User: What surface of the target does this nanobody cover?

Expert: On this bacterial nuclear transport factor 2 family protein, it covers a patch made mostly of loops, bordered by helix ends and a strand. All structures and outcomes here are computational predictions, with no measurements behind them.

User: These are the starting sequences, each numbered sequentially.

Target: MATDAEIARIEAVLNEFHAAASHADEARYLALLSPEAVLLGTDGGERWAGEAYRSFIHSYFSRGIGWTYVPSQRSVELAADGRTAWFDERLENESYGACRGTGVLQVRDNEWKIEHYNLSVPIPNQIAEEVVSRIRETSESR

Nanobody: DVQLQESGGGLVQAGGSLRLSCAASGSISRFQTMGWWRQAPGKEREFVARINSLGDTKLADSVKGRFTISIDSAENTLALQMNRLKPEDTAVYYCFAFGFKLYWGQGTQVTVSS

Backbone model:
């Protein structure tokens, strides 16, 4: 019962995280993050932490530019101490299609805050070799 | 690559209306956010309105109640209906779309005379 209540609170934070991004609502979004939160984007060069993360969000949301990831099939696991959690979720996005979100939350001042969010586009095994070839070509043409 | 083209700008008297359109190469349903910014002479660009892939809209306070943003699926265009125009609305209006990256149109001039 206490565990179910904490999972429900974590679920609410993650749902709010995606809703705030969809509305390009900067204050609502940033309130869910720890001060040193990390976002990993779908591009391998995209890692934003702390002030860089807040600046990245400001640069997009202040222009009214948000993104919409619709979550489903989320799994949440609590650490034994009940103060750290990790999750994975499926996401649907109009531009990228099927995505995966993973991350970590931690209790800070009796609130669950996002410490880490990793966003990725999974590659189906059937086309993995072709995709790798195409990625290598992009790196070589740099 | 994505090309955005605005149309519908022009000269209009204060109190009048204009409808701006933004056409994109390919289907606009693939974008996460589409919208409008504007830039008046000697001023910085400012947000006007956006619509997300769920149909949720947001407008700048200065245009709420006067402007409406929408998607015309039949025409594959983003639209901005501008009513009760004021001289302060005079600007170049830029369409934007966010998908894999941010795309901008070339802009269309709107001039509101008193």
């Amino acid at each position: 019962m206490a565990t179910d209540a904490e999972i429900a609170r974590i679920e609410a934070v993650l749902n709010e995280f995606h809703a705030a991004a969809s509305h390009a609502d900067e204050a609502r979004y940033l309130a869910l993050l720890s001060p040193e939160a990390v976002l990993l984007g779908t591009d391998g060069g995209e890692r934003w932490a702390g002030e860089a993360y807040r600046s990245f969000i400001h640069s997009y949301f202040s222009r009214g530019i948000g993104w919409t990831y619709v979550p489903s099939q989320r799994s949440v696991e609590l650490a034994a101490d009940g103060r750290t959690a990790w999750f994975d979720e499926r996401l649907e996005n109009e531009s990228y299609g099927a995505c995966r979100g993973t991350g970590v939350l931690q209790v800070r001042d009796n609130e669950w805050k996002i410490e880490h969010y990793n966003l990725s586009v999974p590659i189906p095994n059937q086309i993995a070799e072709e995709v790798v070839s195409r990625i290598r070509e992009t790196s070589e043409s740099r | 690559d994505v090309q955005l083209q605005e149309s519908g700008g022009g000269l209009v008297q204060a109190g009048g209306s204009l409808r701006l359109s933004c056409a994109a190469s390919g289907s606009i349903s693939r974008f996460q956010t589409m919208g409008w910014w504007r830039q008046a002479p000697g001023k910085e660009r400012e947000f006007v309105a956006r619509i997300n892939s769920l149909g949720d809209t947001k407008l700048a306070d200065s245009v709420k109640g006067r402007f409406t943003i929408s998607i015309d699926s039949a025409e594959n265009t983003l639209a901005l209906q501008m009513n009760r125009l004021k001289p302060e609305d005079t600007a170049v209006y830029y369409c934007f779309a966010f998908g894999f990256k941010l795309y901008w149109g070339q802009g269309t001039q709107v001039t509101v005379s008193s």

For the first round, is S53F+F100S predicted to weaken binding?

Expert: Yes, greatly, and no reliable pose emerges. The binder's S53, in CDR2, only grazes target T68 and E94, while F100, in CDR3, rests against target S95 and Y96. Added bulk at 53 or the missing ring at 100 could be responsible.

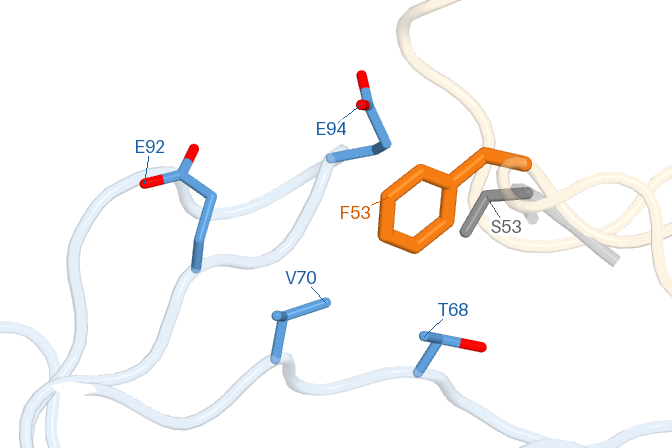
S53F near target T68, V70, E92 and E94, with old side chains gray, new ones orange and target residues blue. Only one of the repeated predictions is pictured each time, with dashes for its possible hydrogen bonds; only those that persist from model to model count as bonds in the text.

User: Does L54G show enhanced predicted affinity over the running best?

Expert: No, sharply diminished, with no dependable pose. The binder's L54 packs against target T68. Glycine removes that side chain and may also loosen CDR2.

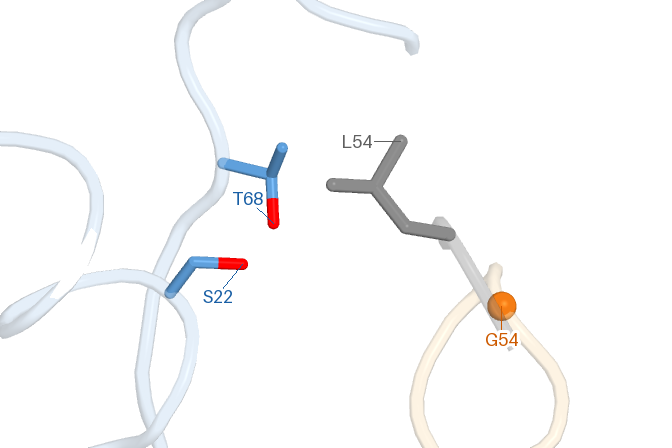
L54G beside target S22 and T68.

User: Is G99A predicted to be an improvement?

Expert: No, roughly equal, so it is not kept. Either residue at this CDR3 position just brushes target S95. Binder Q32 gains a hydrogen bond to S95 and binder T33 now leans on target I65, but binder F98 loses target W67, so the shifts may cancel.

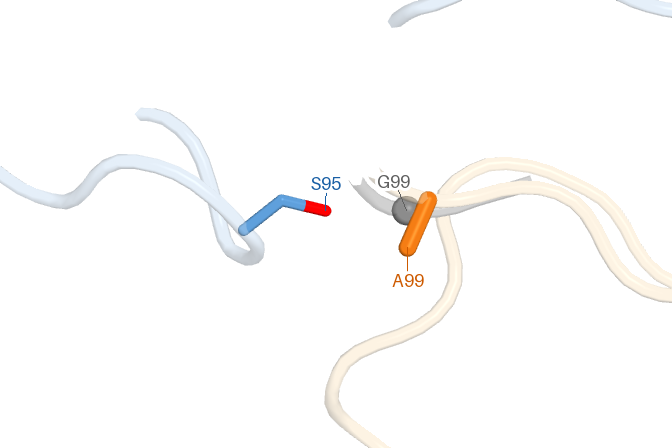
G99A beside target S95.

User: What would you expect Q32S+F98Y+G99H to do to binding?

Expert: Probably weaken it severely, and its placement becomes uncertain. The binder's Q32, in CDR1, hydrogen-bonds to target N93 and the T68 backbone, while F98 nestles against target Y60, I65 and W67. Serine may lack glutamine's reach, but the added hydroxyl at 98 and bulk at 99 cannot be excluded.

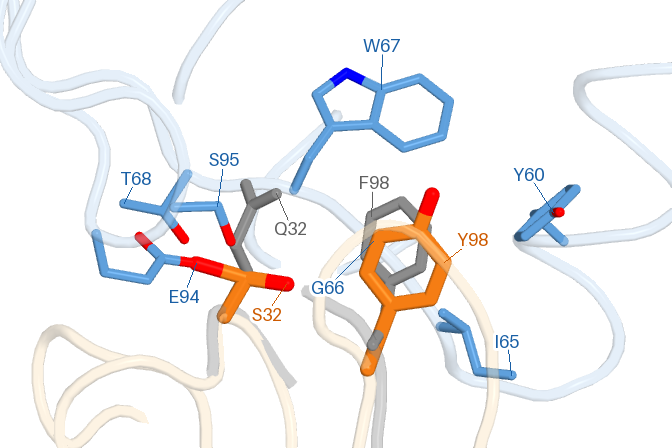
Q32S+F98Y near target Y60, I65, W67, T68 and S95.

User: Does F31L+F96Y+L102I make the modelled binder less effective?

Expert: Yes, far less, without a convincing pose. Binder F31, in CDR1, hardly meets the target, but F96 and L102, in CDR3, both press on target I65. A hydroxyl or altered branching might disturb that hydrophobic fit.

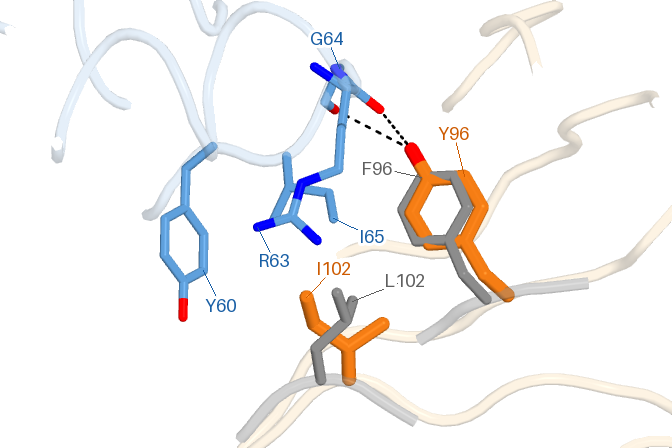
F96Y+L102I near target Y60, R63, G64 and I65.

User: How does Q32V+D56R+F98K compare with the running best in predicted affinity?

Expert: It falls far short, and its pose is unresolved. Valine cannot make binder Q32's side-chain hydrogen bonds. Arginine reverses the charge of D56, which bonds from CDR2 to target H23, and lysine brings charge to F98's hydrophobic site. Any of these could matter.

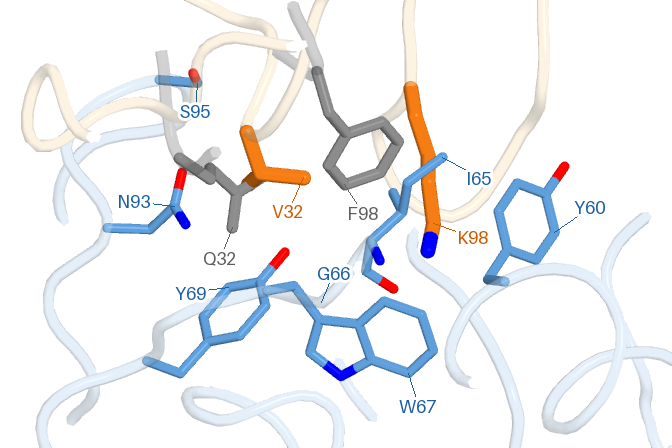
Q32V+F98K near target Y60, I65, W67, N93 and S95.

User: Is F31Y+F96I expected to give a weaker binder?

Expert: Yes, much weaker, with no trustworthy placement. Isoleucine takes away binder F96's ring beside target I65. Binder F31 only skims target E94 and S95, so contacts say little about its role.

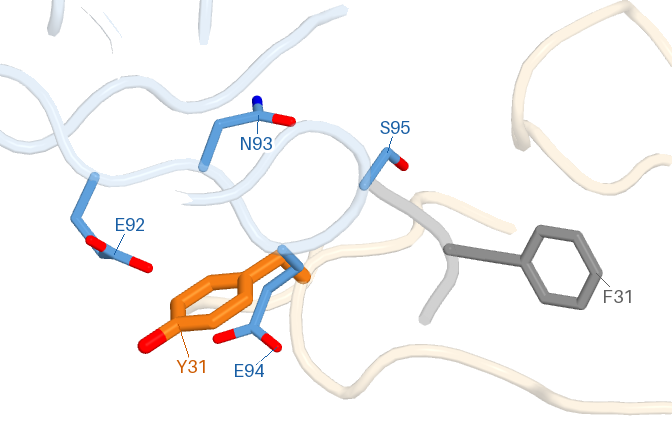
F31Y laid onto the earlier pose, near target E92, N93, E94 and S95.

User: Is computed affinity enhanced by R50G+F96W+F98M?

Expert: No, diminished, and the pose is uncertain. Binder R50, in CDR2, lies against target H23 and G64 and bonds to the H23 backbone. Glycine gives up that side chain, while the other changes reshape the packing around target I65. Their effects cannot be separated.

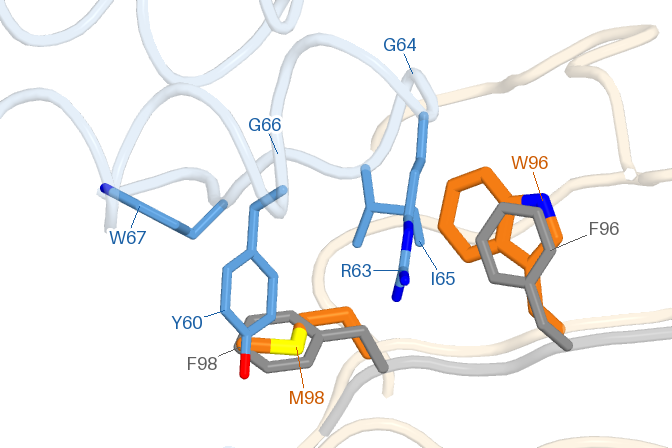
F96W+F98M near target Y60, R63, I65 and W67.

User: Would R30L+L54A be a predicted improvement?

Expert: No, a large step backward, lacking a settled pose. Binder R30, in CDR1, bonds to target S95 through its own backbone, which leucine could in principle still do. Alanine shortens the side chain facing target T68, echoing L54G, though it is not tested alone.

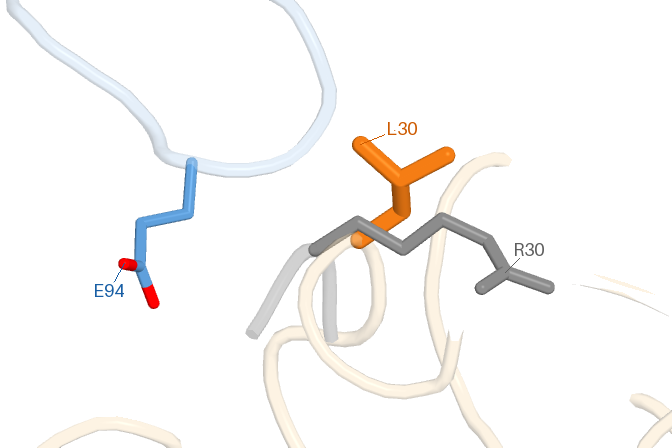
R30L beside target E94.

User: What is S29R expected to do to binding strength, if anything?

Expert: Probably strengthen it, so it becomes the running best. Serine and arginine at this CDR1 position both barely reach target E94, so contacts do not explain the gain. Longer-range attraction to that glutamate is one possibility.

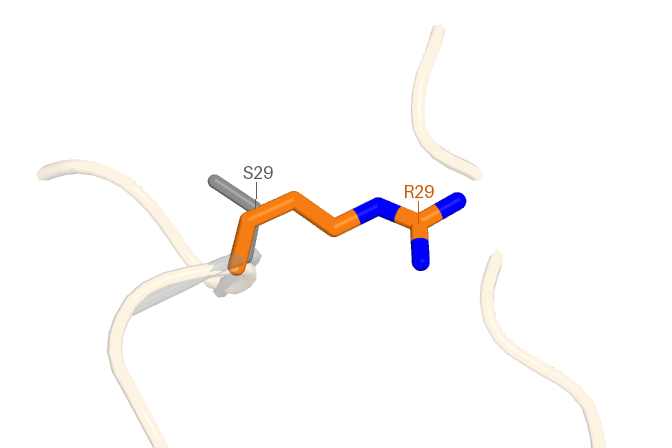
S29R, with no target residue close enough to draw.

User: With R29 in place, is L54Q+F96I predicted to bind less effectively?

Expert: Yes, less effectively, so it is dropped. Binder Q54 still packs on target T68, and I96 on target I65. New hydrogen bonds appear, including binder R50 to the target G64 backbone and binder S53 to T68, but framework W37 loses its bond to the target R63 backbone. Extra hydrogen bonds need not mean a better design.

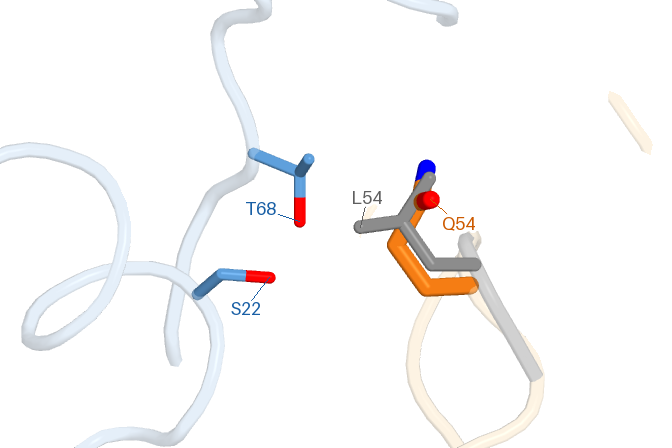
L54Q beside target S22 and T68.

User: How does the predicted affinity of R50H+F98W+F100Y compare?

Expert: It outperforms the running best and replaces it. Binder H50 stays against target H23 but bonds to the G64 backbone instead. W98 keeps target Y60 and I65, and Y100 retains its packing while adding a hydrogen bond to the target S95 backbone. Binder K58 also bonds to the backbone of target H23 and A24, and binder W37 reaches I65. Polar groups meeting exposed backbone may help, but no single change can claim the credit.

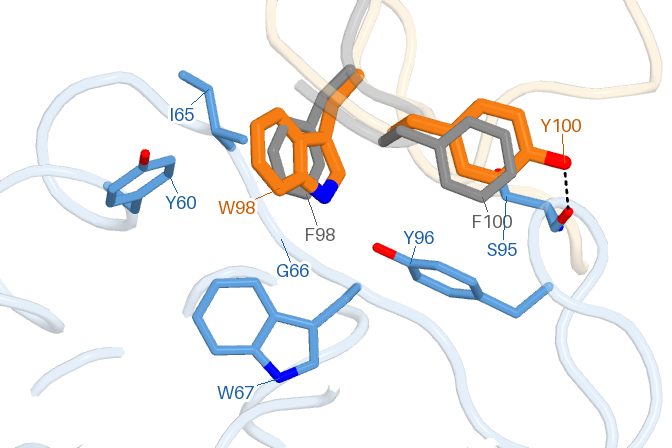
F98W+F100Y near target Y60, I65, W67, S95 and Y96.

User: Does R30G+L54K+L102A weaken predicted binding?

Expert: Yes, drastically, leaving no credible pose. Glycine may loosen the binder backbone that bonds to target S95, lysine puts charge beside target T68, and alanine offers less surface to target I65.

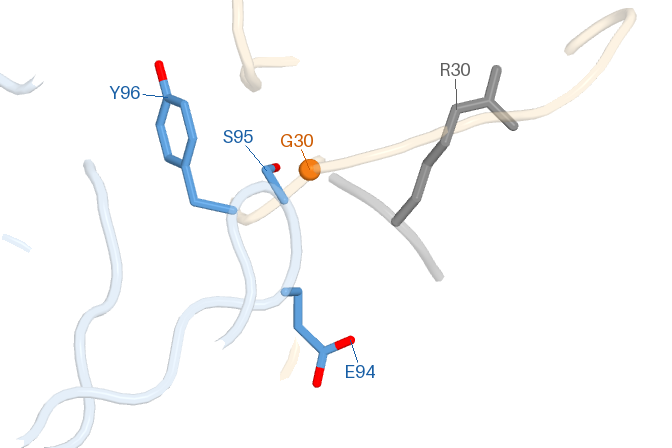
R30G laid onto the earlier pose, near target E94, S95 and Y96.

User: Does R30H+W98Y show enhanced affinity in the predictions?

Expert: Yes, enhanced, and both changes are kept. Binder H30 preserves the backbone bond to target S95, and Y98 still packs on target Y60 and I65. Binder F96 loses a contact with target G64, and nothing in the contacts explains the gain. Tyrosine at 98 also features in Q32S+F98Y+G99H, so that loss may reflect its companion changes or the different background.

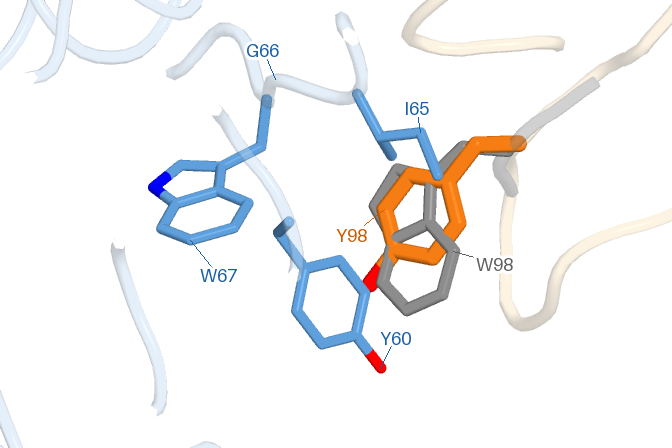
W98Y near target Y60, I65, G66 and W67.

User: Is T33Y+D56S+F96W predicted to improve on that?

Expert: No, it is a major step backward, with no clear pose. The changes replace binder T33, which bonds from CDR1 to the target G66 backbone, and D56, which bonds to target H23. Larger rings at 33 and 96 may also crowd the target loop.

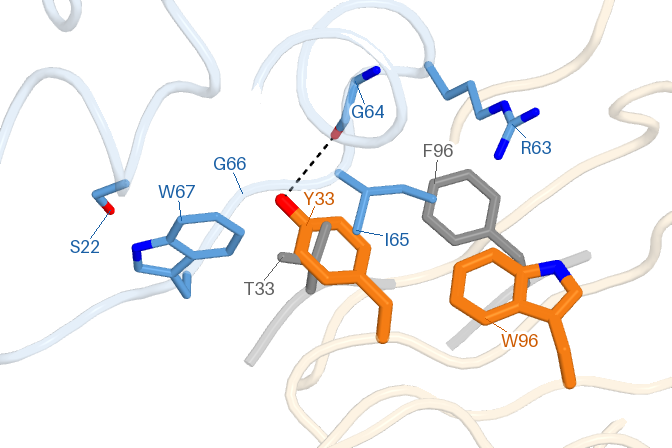
T33Y+F96W near target R63, G64, I65 and G66.

User: Which design comes out best overall?

Expert: The one carrying S29R+R30H+R50H+F98Y+F100Y. It is predicted to bind far better than the start, with a confidently modelled interface.

Its sequence is: DVQLQESGGGLVQAGGSLRLSCAASGSIRHFQTMGWWRQAPGKEREFVAHINSLGDTKLADSVKGRFTISIDSAENTLALQMNRLKPEDTAVYYCFAYGYKLYWGQGTQVTVSS

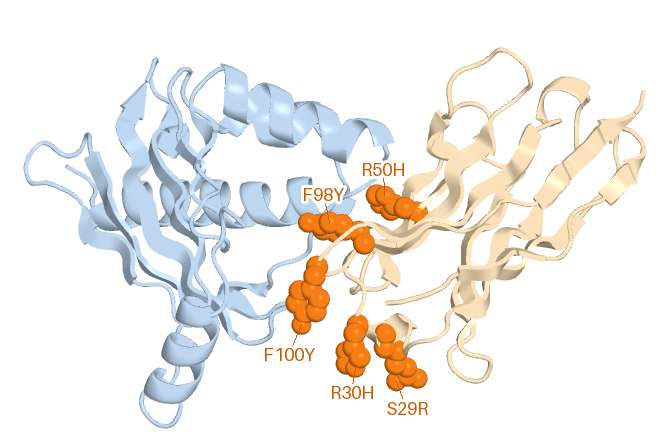
The final complex, with the target pale blue, the binder pale orange and side chains that differ from the start as orange spheres.

User: What does this target want from a binder?

Expert: The predictions favor hydrophobic and aromatic side chains around target I65, supplied by binder W37, F96, Y98 and L102, with F47 against target R63 and G64. They also favor leucine against target T68 and tyrosine against target S95 and Y96.

Around that packing, the best model uses polar side chains: binder Q32, T33, H50, N52, D56 and K58 make hydrogen bonds, largely to target backbone. Binder H30 bonds through its own backbone, and arginine is favored at 29.

The predictions argue against glycine at binder position 54. Less certainly, since these changes come in groups, they disfavor replacing Q32, D56 or F96, trimming the side chains at 100 or 102, and putting charge at 54 or 98.